Target, a cache domain-containing protein from Paenibacillus: MKIDAYGRLFEQELLLNDMTYGLGVFFAKDAYEPGVTYRSQYVHRDGGQIRQTTEYDDPQYNYLTQPWYTEAVKRGKELNFKEPFYDTKMKVNMITISTGVSDTLNQVVSRFRV

Starting minibinder, 77 residues: EVVAVIWARFPASERFLRAARRNGHSPDELAAAANTLDEEGFRRLIRKLAREAGDDDDSFEDALQIAQRFARFLSDQ

Predicted starting complex, target first:
Amino acid sequence: MKIDAYGRLFEQELLLNDMTYGLGVFFAKDAYEPGVTYRSQYVHRDGGQIRQTTEYDDPQYNYLTQPWYTEAVKRGKELNFKEPFYDTKMKVNMITISTGVSDTLNQVVSRFRV
Amino acid sequence: EVVAVIWARFPASERFLRAARRNGHSPDELAAAANTLDEEGFRRLIRKLAREAGDDDDSFEDALQIAQRFARFLSDQ
Repeated sequence: MKIDAYGRLFEQELLLNDMTYGLGVFFAKDAYEPGVTYRSQYVHRDGGQIRQTTEYDDPQYNYLTQPWYTEAVKRGKELNFKEPFYDTKMKVNMITISTGVSDTLNQVVSRFRV
Repeated sequence: EVVAVIWARFPASERFLRAARRNGHSPDELAAAANTLDEEGFRRLIRKLAREAGDDDDSFEDALQIAQRFARFLSDQ
């Protein structure tokens, strides 16, 4: 699935659920495309609007090292729930849930490598 | 192998956090409970806390299901 399609799916979800402030997908290094370290799509509320952003692809942010990412990788498909924190990019206090997306040998890996 | 992470975020209300503390859950203890309870047990806890805080417990529970649903959808793709 192309990254733009994830953005549209997430936007539809935020339109249907007003408690969801942000929803995104953040790929492991090289998992979306070989040679690409950071690839993500994040959809969030901003001033009554819903925005799509790739700001978290910034190497200075380095999402691969953020606790919400690394704990989700450790726990796989289990939910990872972190204490509330202030998000400096979104400028709000957040409760965070993250979870891993696993490849299956024949289907998920092929889609991500195309 | 984990190839991506779904990340879902929700505003933290002070009333919700206060309700959790009254029920013996600091923010850290709530996170620990989420990581040890089964899905149904965690949902019941969240609904109880939202109700005590006067929040709409259906909206918060629906947001938790969204993260799980998209993680499962992407894993199946």

The site centres on two target strands, Tyr21 to Phe27 and Val92 to Ser102. The binder's only strand, residues 3 to 12, pairs with both through backbone hydrogen bonds. Its helices lie against target Leu79, Phe81 and Pro84, and against the target helix bearing Tyr6, Phe10 and Glu13.

Structures and binding changes alike are computed, not measured. Each design swaps binder residues in the working design, the best so far, and is compared with it.

## Design 1

Q: Arg9 forms a salt bridge with target Asp87, Phe10 touches target Thr20 and Ile97, and Arg69 pairs with target Glu13. Do Arg9 to Ser, Phe10 to Ile and Arg69 to Asn improve binding?

A: No, predicted binding stays about the same, and the working design stands. Both salt bridges vanish and Ile10 keeps only backbone pairing. Ser9 hydrogen-bonds to target Gly22 and Tyr42, perhaps compensating.

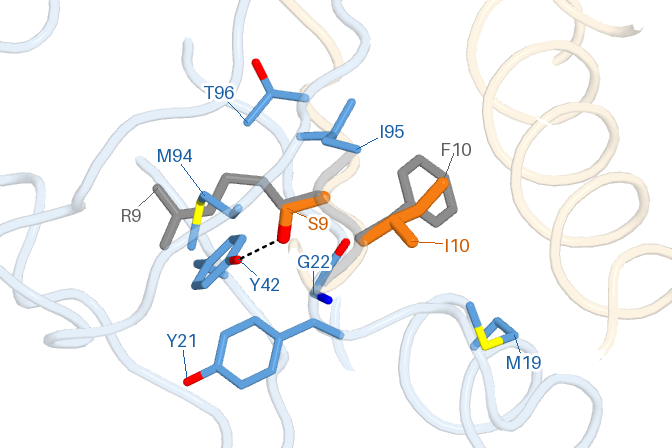
Arg9 to Ser and Phe10 to Ile near target Gly22, Tyr42 and Ile95, with old side chains gray, new ones orange and target residues blue. The close-ups each come from a single predicted structure, whose polar contacts are dashed; the text follows the consensus of the predictions, so the two can differ.

## Design 2

Q: Val2 touches target Val73 and Gly100, Ala4 meets target Phe27 and Val101, and Phe60 grazes target Met19 and Ile95. What is the effect of Val2 to Ile, Ala4 to Ile and Phe60 to Ala?

A: Negative, by prediction. The binder has no reliable placement, so contacts cannot explain the loss. Ile4 may crowd the strand, or Ala60 may hollow out the binder.

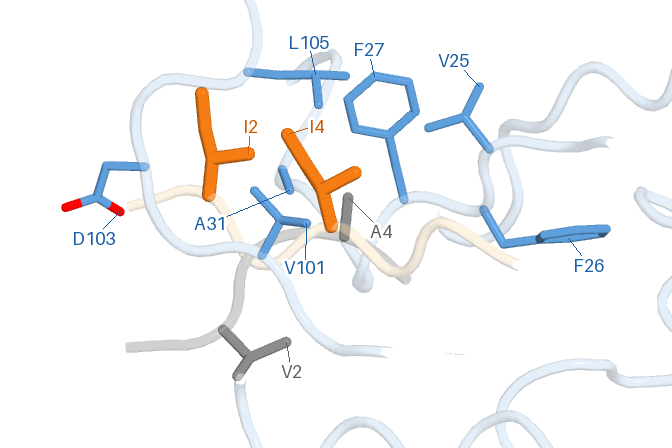
Ala4 to Ile and Val2 to Ile near target Phe27 and Val101.

## Design 3

Q: Trp7 lies against target Phe26, Tyr42, Tyr56, Trp68 and Thr96, Pro11 against target Tyr21, and Phe70 against target Leu9, Phe10, Glu13 and Leu23. How would binding shift with Trp7 to Lys, Pro11 to Ile and Phe70 to Thr?

A: It is predicted to strengthen, and this becomes the working design. Lys7 still reaches target Phe26, Trp68 and Thr96, while Thr70 retains only target Phe10. Ile11 adds contact with target Val92 and a backbone hydrogen bond to target Met19. Unlike proline, isoleucine has a backbone NH, which may help extend the pairing.

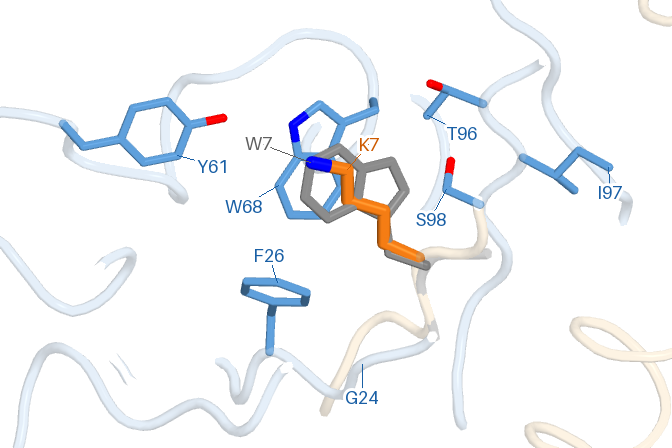
Trp7 to Lys near target Phe26, Trp68 and Thr96.

## Design 4

Q: Ile6 rests on target Val25 and Val101, Asn35 hydrogen-bonds to target Arg75 and Phe81, and Ser75 to target Ser102 and Thr104. Suppose Ile6 to His, Asn35 to Glu and Ser75 to Thr are introduced. What happens?

A: Predicted binding weakens, and the binder's position becomes uncertain. Polar histidine may suit the greasy valines poorly.

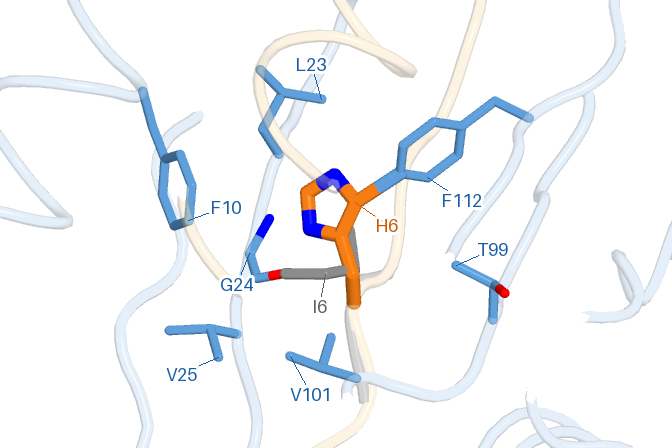
Ile6 to His near target Val25 and Val101.

## Design 5

Q: Ile6 touches target Val25 and Val101, Lys7 pairs with the backbone of target Gly24, and Leu74 meets target Tyr6 and Val101. Do Ile6 to His, Lys7 to Pro and Leu74 to Phe hurt binding?

A: Yes, modelled binding suffers, with no dependable docking. Histidine is again a suspect, and proline in mid-strand probably disrupts pairing.

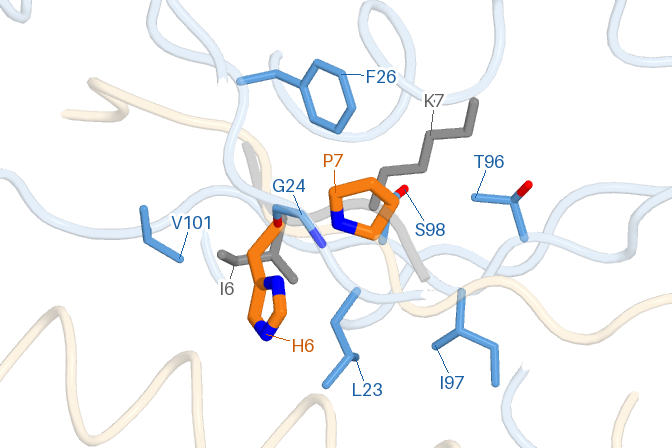
Lys7 to Pro and Ile6 to His near target Gly24, Phe26 and Val101.

## Design 6

Q: Val3 and Ala4 both touch target Val101, and Ala8 pairs with the backbone of target Ile97. After Val3 to Ile, Ala4 to Glu and Ala8 to Gly, does binding go down?

A: Yes, predicted binding falls steeply, and no trustworthy arrangement emerges. Glu4 would bring charge to a nonpolar spot, and flexible Gly8 could loosen the strand.

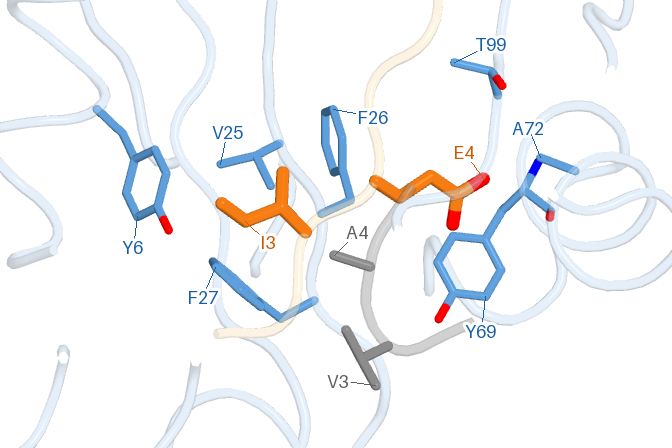
Ala4 to Glu and Val3 to Ile, laid onto the earlier design's pose, near target Val25, Phe26 and Phe27.

## Design 7

Q: Ala4 meets target Phe27 and Val101, Lys7 meets target Phe26, Trp68 and Thr96, and Arg9 meets target Phe85 and Thr96. Do Ala4 to Leu, Lys7 to Arg and Arg9 to Gln improve binding?

A: No, binding is predicted to be worse. The complex is too uncertain to show why, though enlarging Ala4 is a feature shared with earlier losses.

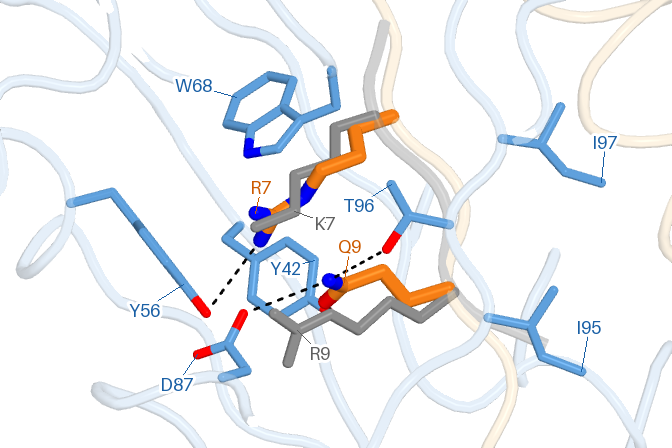
Lys7 to Arg and Arg9 to Gln near target Trp68, Asp87 and Thr96.

## Design 8

Q: Val2 touches target Val73 and Gly100, Phe10 touches target Ile97, and Ser75 hydrogen-bonds to target Ser102 and Thr104. What is the effect of Val2 to Thr, Phe10 to Tyr and Ser75 to Ala?

A: Positive, by prediction, and all three carry forward. Thr2 keeps target Val73, and Tyr10 settles against target Met19 and Ile95. Elsewhere, binder Leu30 and Ala31 reach target Phe85. The new nonpolar contacts may outweigh the hydrogen bonds lost at position 75.

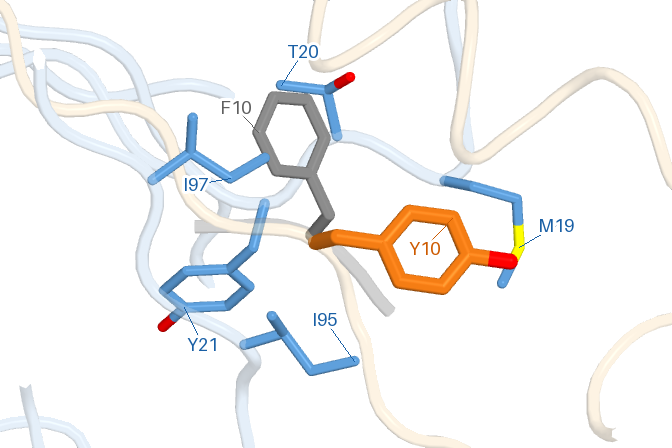
Phe10 to Tyr near target Met19, Ile95 and Ile97.

## Design 9

Q: Glu1 hydrogen-bonds through its backbone to target Asp103, Glu39 touches target Leu79 and Phe81, and Ala75 brushes target Val101 and Ser102. How would binding shift with Glu1 to Ser, Glu39 to Pro and Ala75 to Gly?

A: It is expected to strengthen, giving a new working design. Ser1 still pairs with target Asp103, Pro39 keeps target Leu79, and Gly75 remains peripheral. The contacts explain little, though shedding negative charge near that aspartate and a hydrophobic patch could help.

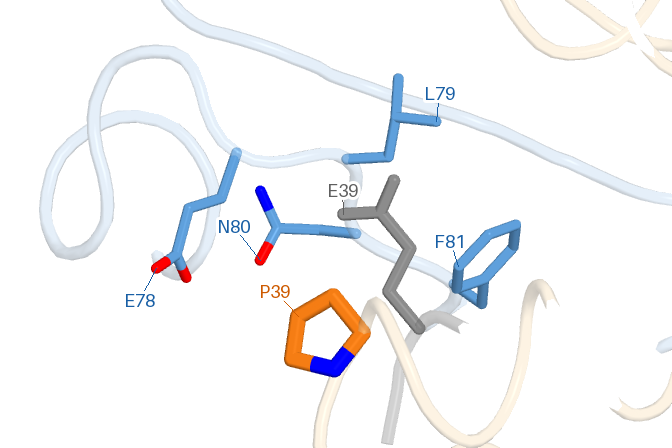
Glu39 to Pro near target Leu79 and Phe81.

## Design 10

Q: Ala4 meets target Phe27 and Val101, Val5 nestles against target Trp68, Tyr69 and Ala72, and Ala67 skims target Ile97 and Thr99. Suppose Ala4 to Ile, Val5 to Asn and Ala67 to His are introduced. What happens?

A: Predicted binding weakens greatly, and the binder cannot be placed reliably. Asn5 would put a polar amide against aromatic rings, and the other swaps may add crowding.

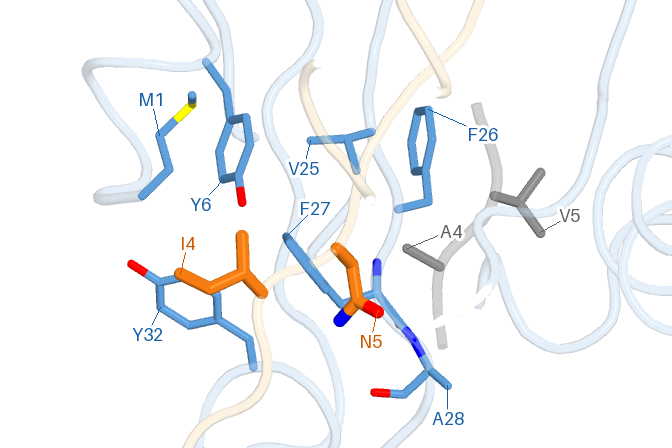
Val5 to Asn and Ala4 to Ile, laid onto the earlier design's pose, near target Val25, Phe26 and Phe27.

## Design 11

Q: Ala4 touches target Phe27 and Val101, Phe42 touches target Phe81, and Ala63 grazes target Asn17. Do Ala4 to Leu, Phe42 to Glu and Ala63 to Met hurt binding?

A: Yes, the predicted loss is large. Leu4 keeps alanine's contacts, Glu42 gains a salt bridge with target Arg75, and Met63 reaches target Met19, Ile97 and Phe112. However, binder Ile11 loses its backbone bond to target Met19, and binder Val3 and Pro39 lose contacts, suggesting a disturbed fit.

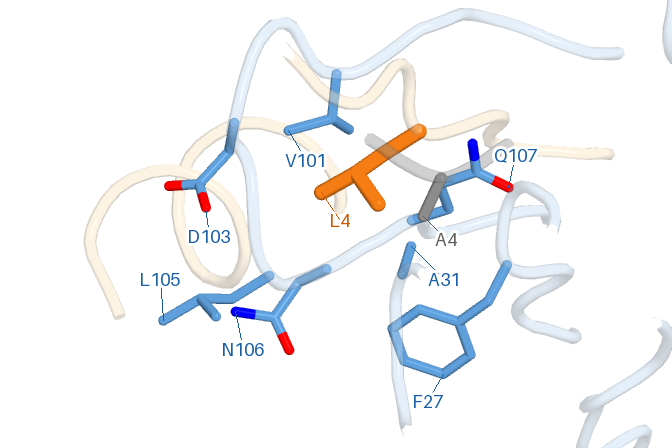
Ala4 to Leu near target Phe27 and Val101.

## Design 12

Q: Val5 touches target Trp68, Tyr69 and Ala72, Phe16 touches target Phe85, and Phe42 touches target Phe81. After Val5 to Ala, Phe16 to His and Phe42 to Tyr, does binding go down?

A: Yes, computed binding drops sharply, leaving the docking in doubt. Ala5 may underfill its niche, while the other swaps make hydrophobic contacts more polar.

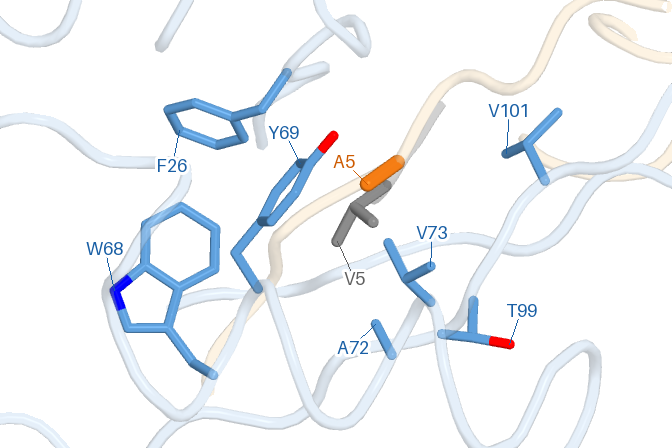
Val5 to Ala near target Trp68, Tyr69 and Ala72.

## Design 13

Q: Val3 touches target Val101 and Asp103, Ala8 pairs with the backbone of target Ile97, and Leu64 rests on that same residue. Do Val3 to Met, Ala8 to Gln and Leu64 to Phe improve binding?

A: No, binding is predicted to be far worse. Met3 keeps target Val101, Gln8 reaches target Thr20, Leu23 and Ile97, and Phe64 adds target Leu79 and Phe81. These gains do not explain the result, but the extra bulk may overfill the space around target Ile97.

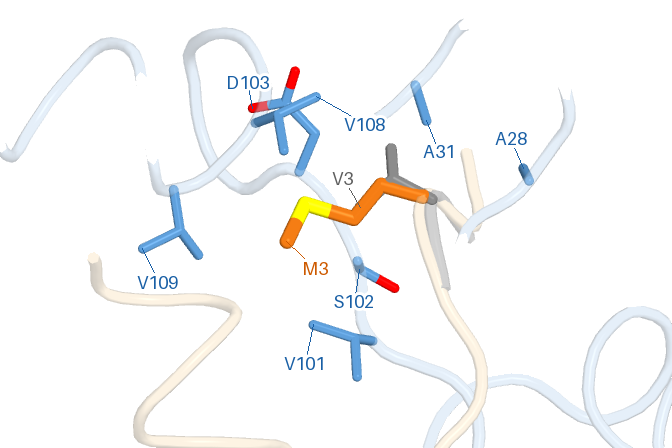
Val3 to Met near target Ala28, Val101 and Asp103.

## Design 14

Q: Leu17 touches target Asn93, Pro27 touches target Phe85 and Asn93, and Leu64 touches target Ile97. What is the effect of Leu17 to Met, Pro27 to Leu and Leu64 to Val?

A: Positive, by prediction, and the swaps are kept. Met17 stays on target Asn93, Leu27 meets target Pro84, and Val64 moves to target Leu79 and Phe81. Phe64 reached those too, so valine may offer that contact with less crowding. Binder Arg9 loses its salt bridge with target Asp87, which therefore seems dispensable.

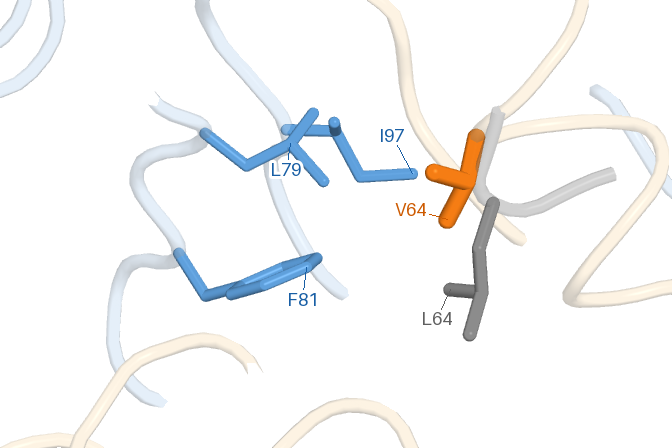
Leu64 to Val near target Leu79, Phe81 and Ile97.

## Design 15

Q: Ala4 meets target Phe27 and Val101, Phe60 now lies on target Phe81 and Ile97, and Ala67 brushes target Ile97 and Thr99. How would binding shift with Ala4 to Asp, Phe60 to Met and Ala67 to Ser?

A: It is predicted to weaken greatly, with no settled placement. Asp4 is a plausible cause, being charged and poorly suited to strands.

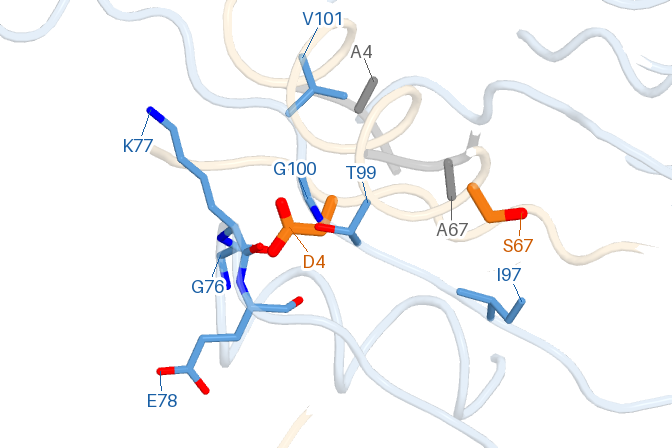
Ala4 to Asp and Ala67 to Ser, laid onto the earlier design's pose, near target Ile97, Thr99 and Val101.

## Design 16

Q: Met17 touches target Asn93, Phe42 touches target Phe81, and Ala63 skims target Thr20 and Ile97. Suppose Met17 to Asn, Phe42 to Met and Ala63 to Tyr are introduced. What happens?

A: Predicted binding falls steeply, and the modelled complex is unreliable. As in design 11, replacing Phe42 while enlarging Ala63 may upset how the helices sit.

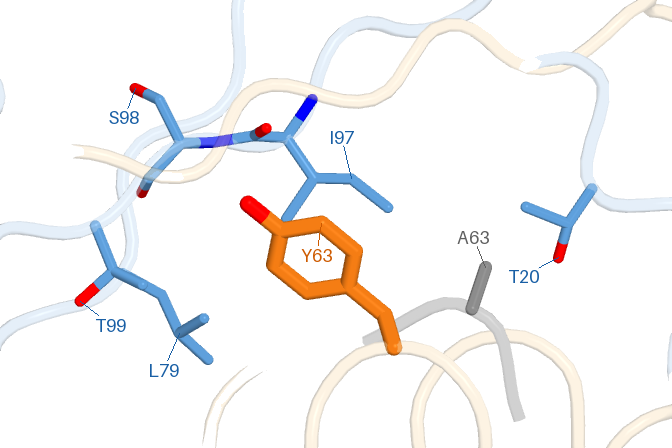
Ala63 to Tyr, laid onto the earlier design's pose, near target Thr20 and Ile97.

## What the target wants

Design 14 is the best overall, with a confidently modelled interface and far better predicted binding than the start: STVAVIKARYIASERFMRAARRNGHSLDELAAAANTLDPEGFRRLIRKLAREAGDDDDSFEDAVQIAQRTARFLGDQ

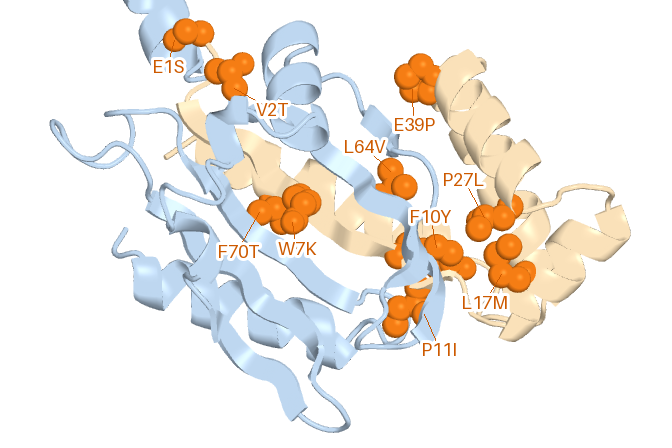
The final complex, with the target pale blue, the binder pale orange and side chains that differ from the start as orange spheres.

Because swaps always come in groups, each preference is an inference. The predictions favor an unbroken binder strand from 3 to 12, paired with both target strands. Along it they favor small Ala4 and Ala8, and branched, nonpolar Val3, Val5, Ile6 and Ile11, with Val5 against target Trp68 and Ile6 against target Val25 and Val101. Lys7 can replace a large aromatic, and Tyr10 suits target Met19 and Ile95.

In the binder's helices, they favor hydrophobic Phe42, Phe60 and Val64 around target Phe81, Leu27 beside target Pro84, and small residues at 63 and 67.

They disfavor bulk or charge at binder position 4, polar residues at 5 and 6, and proline or glycine in mid-strand. Extra contacts or salt bridges alone are no guarantee of better predicted binding.